User: The target is a PqqD family protein from Alteromonadaceae.

Target sequence: MPNKPNAVKLAESALVQKVSEEMVILDVNNGQYYTLNEVAADMVELVRLGSSTDEIVNAICSQYDAKESEVEADLHALLATLLDKQLVYSVD

Starting nanobody, numbered sequentially along the chain: EVQLVESGGGLVQAGGSLRLSCAASGSISFFSYKRWYRQAPGKQRELVASITSRGRTNYVDSVKGRFTISRDNAENTLYLQMNSLKPEDTAVYYCWDSGPIGPEEEYWGQGTQVTVSS

Modelled complex:
């Protein structure tokens, strides 16, 4: 699997629900669920809206007043985790 | 591996101030929620302050106006400024950190002792 995809989509098995500023994802294939913190929830919401990784980085940088390189690294770490759990898949 | 190391504790007289630091090593990012907890002898560990990735803070009522949590994402460091210290603030203070997907990725420091004499 590529470690740095340019675009991903939520797997059909990943049911998401925003809870306050966080997110819960239920994997319907195995009944596991995951809580995503505030920033991760914002990133996954942008995935749901069809944003590319570059677009997500830009949006998060402006929202959190953070350095692009740090946001980029953290996004790719998050996506690597979600890919490993099969909650997203690469479309590039 | 991620490690959290607290520092800045010590003995201080009531009314004094201390600044706690928590340095993180490893791959913890600025996306994590960060918290300070404390545990007095014979008491349950309690949340003292928290700070979100967006910088929003929350405090237990007993420390509001006296303690300030802050973070330095570039240095991967969490702080707790403790002013107007009281003997009831005496405890071991722990930093706590999590990754973006919880609760599987939570980390605790070993603690730093704060002792406030009357």
């Amino acid at each position: 699997m590529p470690n740095k995809p340019n675009a991903v989509k939520l797997a059909e098995s990943a049911l998401v629900q925003k809870v306050s500023e966080e997110m819960v994802i239920l994997d319907v294939n195995n009944g596991q669920y995951y809580t995503l913190n505030e920033v991760a929830a914002d990133m996954v919401e942008l995935v749901r809206l069809g944003s590319s990784t570059d677009e997500i980085v830009n949006a998060i940088c402006s929202q959190y007043d953070a350095k692009e390189s740090e946001v980029e690294a953290d996004l790719h770490a998050l996506l690597a985790t979600l890919l490993d759990k099969q909650l997203v898949y690469s479309v590039d | 591996e991620v490690q959290l190391v607290e520092s800045g504790g010590g003995l201080v007289q009531a009314g004094g101030s201390l600044r706690l630091s928590c340095a993180a090593s490893g791959s913890i990012s600025f996306f994590s929620y960060k918290r300070w907890y404390r545990q007095a002898p014979g008491k349950q560990r309690e949340l003292v302050a928290s700070i979100t990735s967006r910088g929003r803070t929350n405090y237990v009522d007993s420390v509001k106006g006296r303690f300030t949590i802050s973070r330095d994402n570039a240095e991967n460091t969490l702080y707790l400024q403790m002013n107007s210290l009281k003997p009831e603030d005496t405890a071991v203070y722990y930093c706590w950190d999590s990754g973006p997907i919880g609760p599987e990725e939570e980390y605790w420091g070993q603690g730093t002792q704060v002792t406030v004499s009357s």

Model: All structures and binding outcomes here are computed predictions, not laboratory measurements.

User: What do the binder mutations Y33->A and T52->N do in the first round?

Model: Predicted binding is unchanged, so the starting design stays. With or without these changes in CDR1 and CDR2, the nanobody cannot be placed reliably on the target, leaving no contacts to compare.

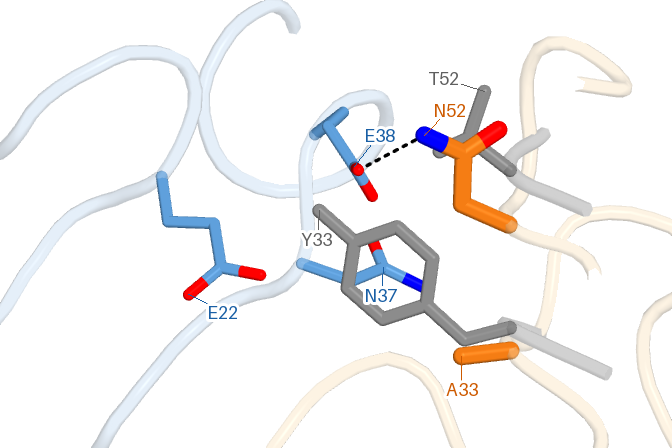
Y33->A and T52->N, with old side chains gray, new ones orange, and target E22, N37 and E38 blue. Throughout, dashed lines are the polar contacts of just the one model drawn; the text follows the consensus of the predictions, so the two can differ.

User: What about F31->Y in CDR1 with I101->T in CDR3?

Model: The pair underperforms the start in silico and is dropped. There is still no dependable binding position, so contacts cannot explain the decline.

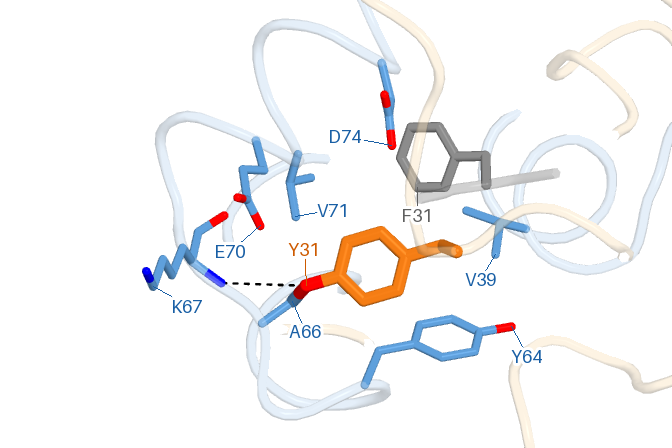
F31->Y with target V39, Y64, E70 and D74.

User: And F30->Y with P100->L?

Model: Predicted binding is greatly improved, making this the best design so far. In CDR1, Y30 rests against target E70 and makes a backbone hydrogen bond to target D74. In CDR3, L100 lies against target D74 and L78, and its backbone bonds to that of target N37. Leucine has the backbone NH that proline lacks, which may help, though neither mutation is tested alone.

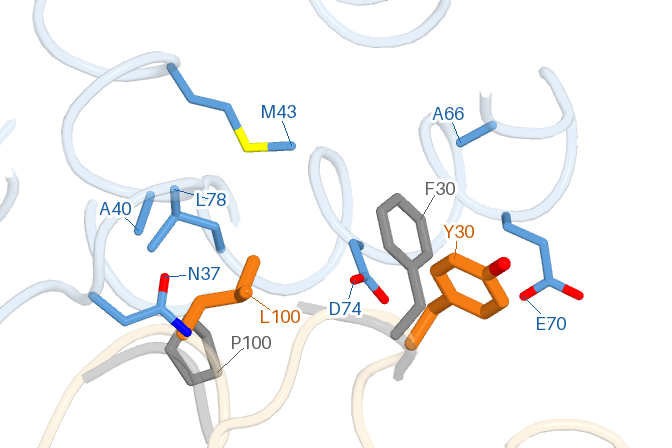
F30->Y and P100->L with target N37, E70, D74 and L78.

User: Building on that, what does Y33->D do?

Model: It outperforms its parent in silico and is carried forward. The tyrosine touched target N37 and bonded to the backbone of target E38. Aspartate keeps the first contact but sits near the like-charged target E22, hardly an obvious advantage. Meanwhile, binder R54 gains salt bridges to target E21 and D42. Removing the bulky ring may let the loops settle differently.

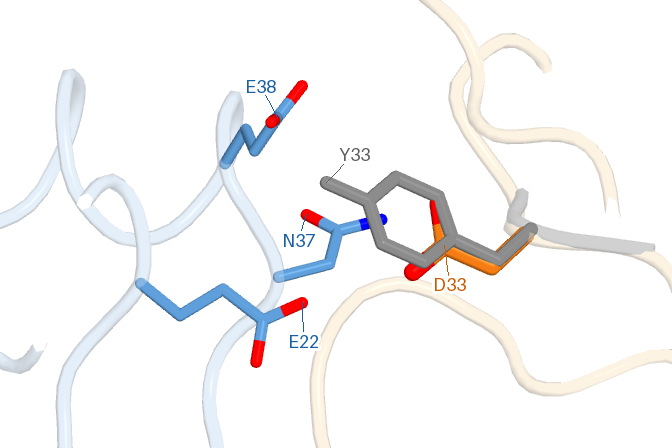
Y33->D with target E22, N37 and E38.

User: How does Y30->V fare?

Model: Predicted binding is reduced, so Y30 stays. Valine still touches target E70, but binder positions 30 and 31 both lose their backbone hydrogen bonds to target D74. A new bond from binder S29 to that aspartate apparently does not compensate.

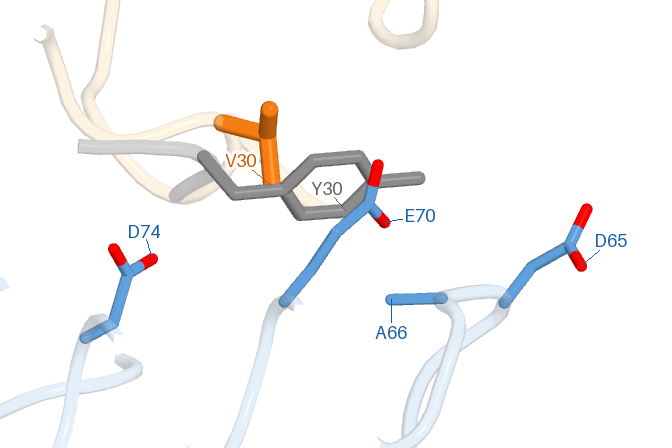
Y30->V with target A66, E70 and D74.

User: What about Y30->G together with F31->H?

Model: This falls far below the best design so far in silico. Glycine makes no lasting contact. Histidine bonds to target D74 and touches E70, but gives up phenylalanine's packing against target V39, I60, Y64, A66 and V71. Leaving that largely hydrophobic patch probably contributes.

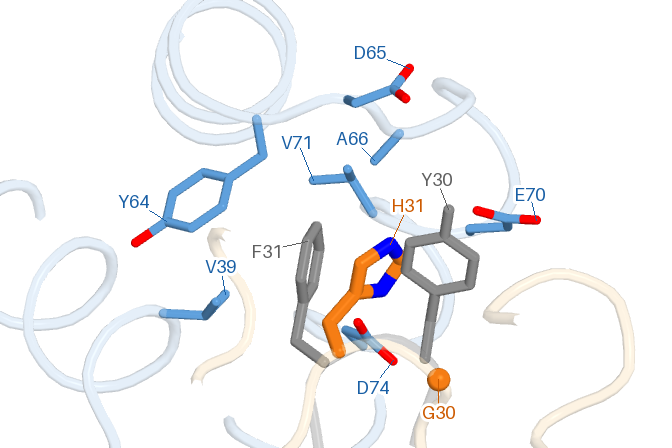
Y30->G and F31->H with target V39, Y64, E70 and D74.

User: In CDR3, what happens with L100->F and G102->L?

Model: The pair reduces predicted binding and is set aside. Phenylalanine adds contacts with target V39, A40 and M43, and L102 preserves the backbone bond to target T35. However, binder I101 loses target L78 and T81, suggesting that extra bulk displaces a useful neighbor.

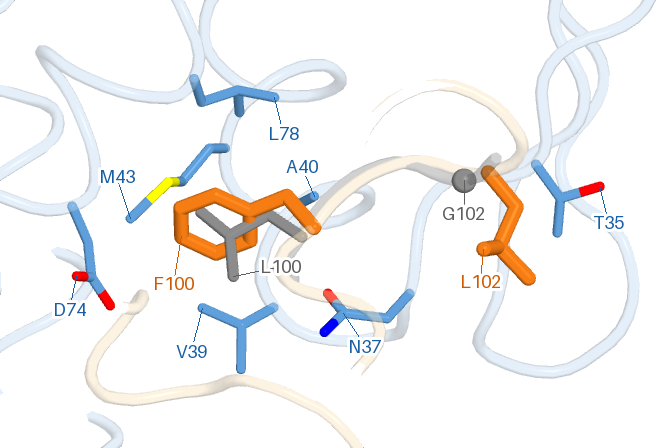
L100->F and G102->L with target T35, A40, M43 and L78.

User: And D33->N with G102->S?

Model: Predicted binding is about the same, and neither is adopted. Asparagine removes the like-charge pairing with target E22 but only grazes the surface. Serine retains the bond to target T35, which needs only backbone atoms.

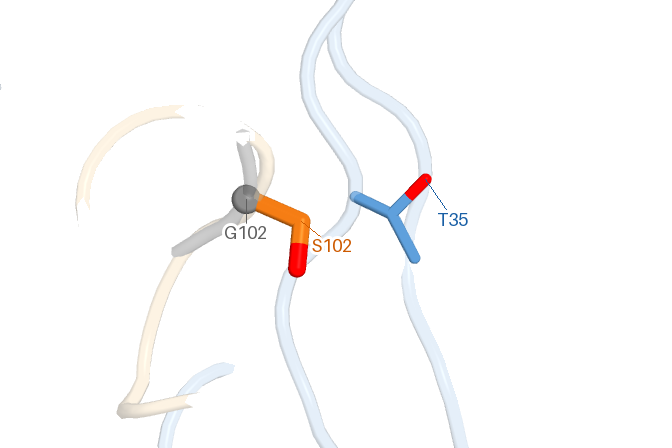
G102->S with target T35.

User: What comes of D33->E with L100->W?

Model: Predicted binding is sharply reduced, and the pair is discarded. The nanobody no longer has a reliable placement. Tryptophan may be too large for leucine's spot beside target D74 and L78, but this round cannot separate the two mutations.

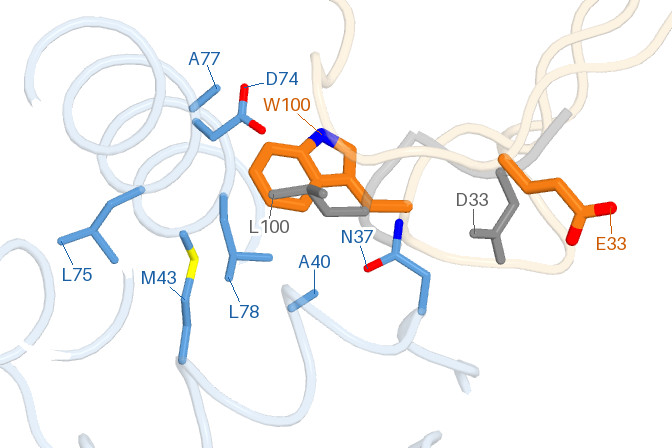
D33->E and L100->W with target N37, M43, D74 and L78.

User: How about L100->P and G102->P?

Model: They underperform the best design so far in silico. Position 100 loses steady contact, while P102 finds packing against target Y34, L36, T81 and L82. The backbone bonds to target N37 and T35 both disappear, plausibly because proline cannot donate a hydrogen bond and constrains the loop.

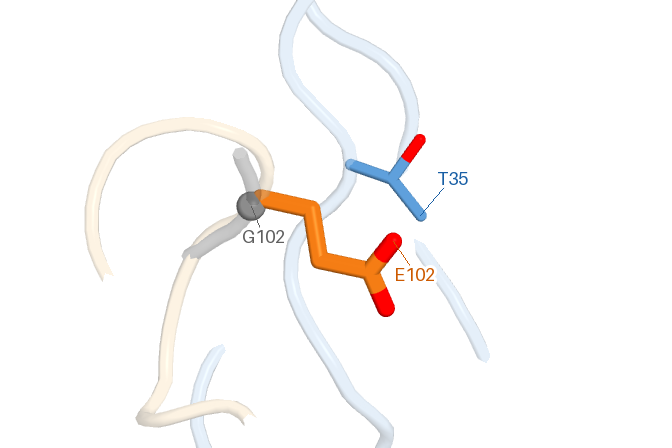
G102->E with target T35.

User: Is that the order in which the rounds come?

Model: D33->N with G102->E comes just before the proline pair. It leaves predicted binding unchanged and is not adopted. Glutamate, like serine, keeps the backbone bond to target T35, while binder R54 trades its salt bridge with target E38 for a backbone hydrogen bond. Position 102 seems to tolerate polar side chains.

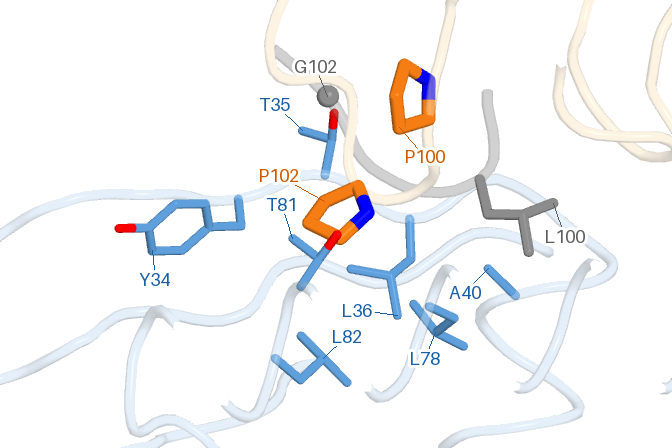
L100->P and G102->P with target Y34, T35, L36 and T81.

User: What does L100->N do alone?

Model: It greatly reduces predicted binding, so leucine stays. Asparagine keeps the backbone bond and adds hydrogen bonds to target N37 and D74, yet loses the packing against target D74 and L78. Binder F31, D33 and R54 also shed contacts. Polar bonds appear to be a poor substitute for hydrophobic packing here.

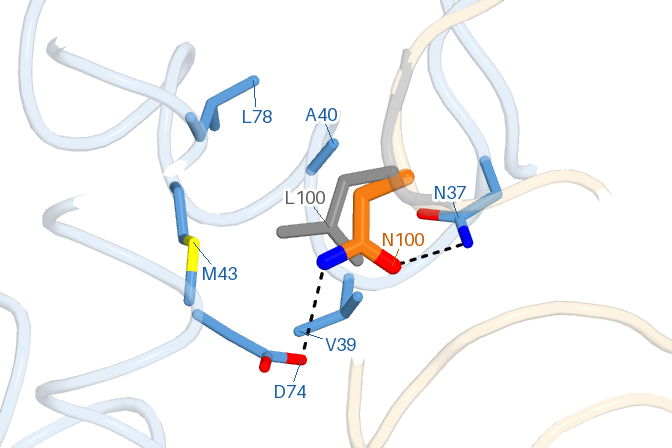
L100->N with target N37, D74 and L78.

User: And S29->Q with L100->H?

Model: In silico, this underperforms the best design so far by a wide margin. Binder position 29 only brushes the target either way. Histidine keeps leucine's contacts, reaches target A40 and bonds to target D74, so its contacts do not explain the drop. Burying a polar ring may be costly.

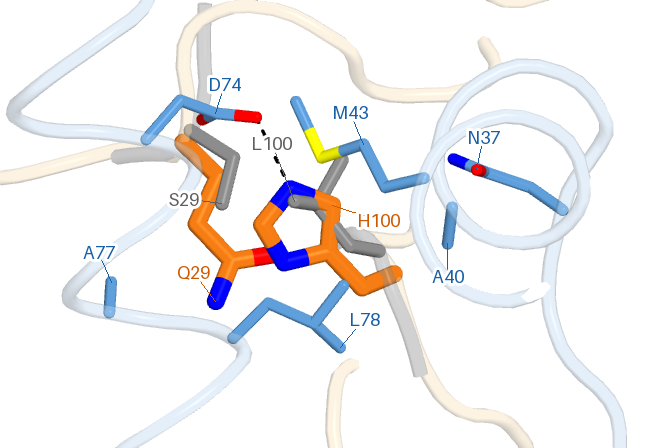
S29->Q and L100->H with target A40, D74, A77 and L78.

User: What about D33->E by itself?

Model: Predicted binding is reduced, and D33 remains. Glutamate is still close to the acidic target E22 but no longer rests on target N37, and binder R54 loses its salt bridge to target E21. Since the charge is the same, the added length is the likely problem.

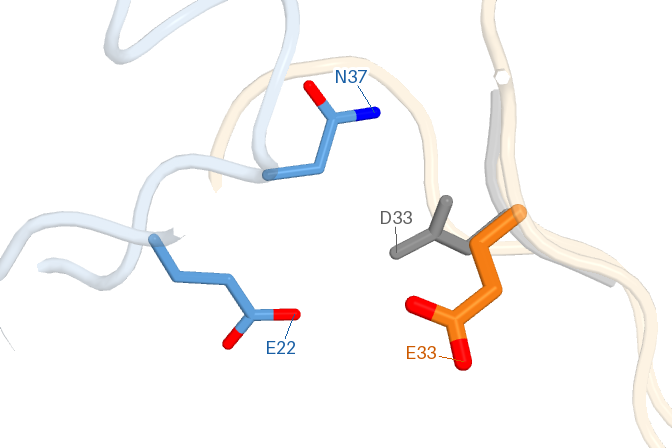
D33->E with target E22 and N37.

User: In CDR2, how does R54->N do?

Model: Predicted binding holds level, and arginine is retained. Asparagine gives up salt bridges to target E21, E38 and D42, but hydrogen-bonds to E38 and still lies against target Y64. Those bridges therefore seem dispensable.

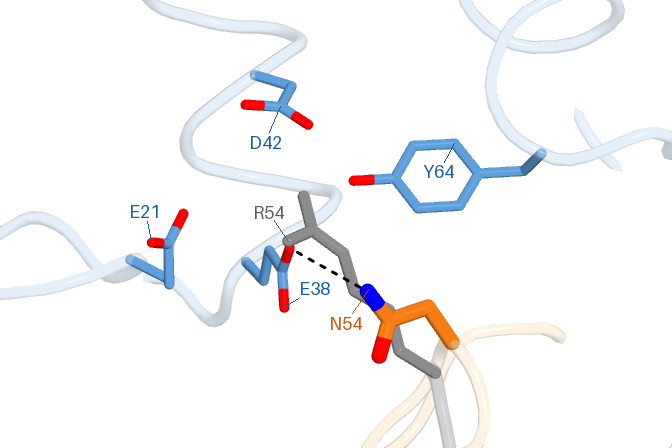
R54->N with target E21, E38, D42 and Y64.

User: What happens with F31->Y and K34->R?

Model: Predicted binding is improved, and both join the best design so far. Tyrosine loses phenylalanine's packing with target I60, Y64 and D74 but keeps V39, A66 and V71, and adds hydrogen bonds to target E70 and the backbone of target K67. Binder position 34 has no persistent contact before or after. That points toward the tyrosine without isolating it, and F31->Y was also part of a losing pair on the starting design.

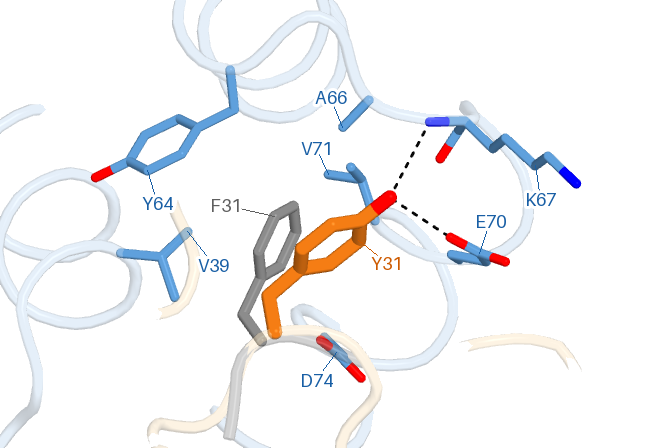
F31->Y with target V39, K67, E70 and V71.

User: From there, what about D33->Q with R54->L?

Model: Together they reduce predicted binding steeply and are dropped. Glutamine only skims target N37. Leucine keeps target Y64 but loses E38 and D42, without the hydrogen bond asparagine offered. Either that loss or the longer side chain at binder position 33 could be responsible.

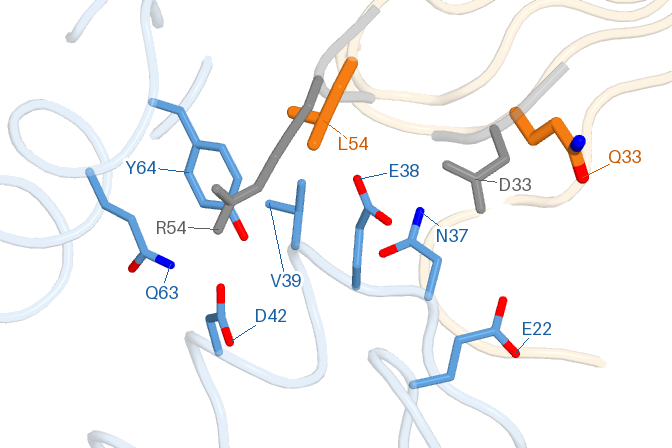
D33->Q and R54->L with target N37, E38, D42 and Y64.

User: And S32->N in CDR1?

Model: It heavily underperforms the best design so far in silico. Serine hardly meets target N37, whereas asparagine hydrogen-bonds to it. Despite some other new contacts, binder Y30 loses its backbone bond to target D74, and binder Y31 loses its bonds to target N37 and K67. The larger residue probably shifts the loop.

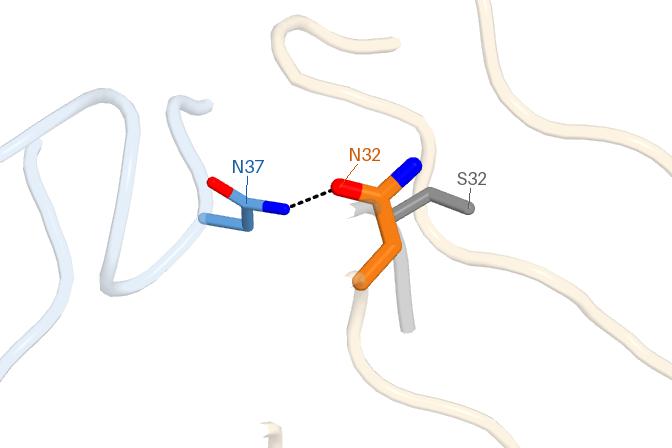
S32->N with target N37.

User: Which design comes out best overall?

Model: The one carrying F30->Y, F31->Y, Y33->D, K34->R and P100->L. It far outperforms the start in silico and has a confidently predicted interface.

Its sequence: EVQLVESGGGLVQAGGSLRLSCAASGSISYYSDRRWYRQAPGKQRELVASITSRGRTNYVDSVKGRFTISRDNAENTLYLQMNSLKPEDTAVYYCWDSGLIGPEEEYWGQGTQVTVSS

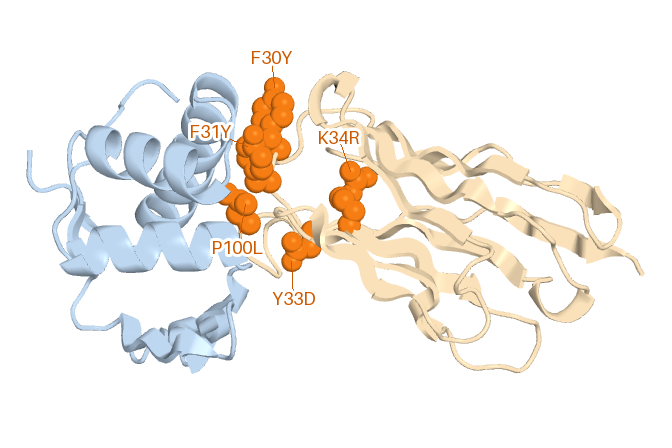
The final complex, with the target pale blue, the binder pale orange, and side chains that differ from the start as orange spheres.

User: What does this target want from a binder?

Model: The predictions favor aromatic residues at binder positions 30 and 31, with tyrosines lying against the target helix around E70 and D74. In CDR3 they favor medium-sized hydrophobic side chains: L100 against target L78, and I101 against target Y34, L36, L78 and T81. The backbones at binder positions 100 and 102 should stay free to bond with target N37 and T35. Binder E104 adds a salt bridge to target K85, though no round tests its value.

Around these, the predictions favor a small serine at binder position 32, a short aspartate or asparagine at 33, and arginine or asparagine at 54 to engage target E38. They disfavor shrinking position 30, enlarging 32 or 33, and making 100 polar. Large rings at 100 and prolines at 100 and 102 also look best avoided, although that evidence comes from paired mutations.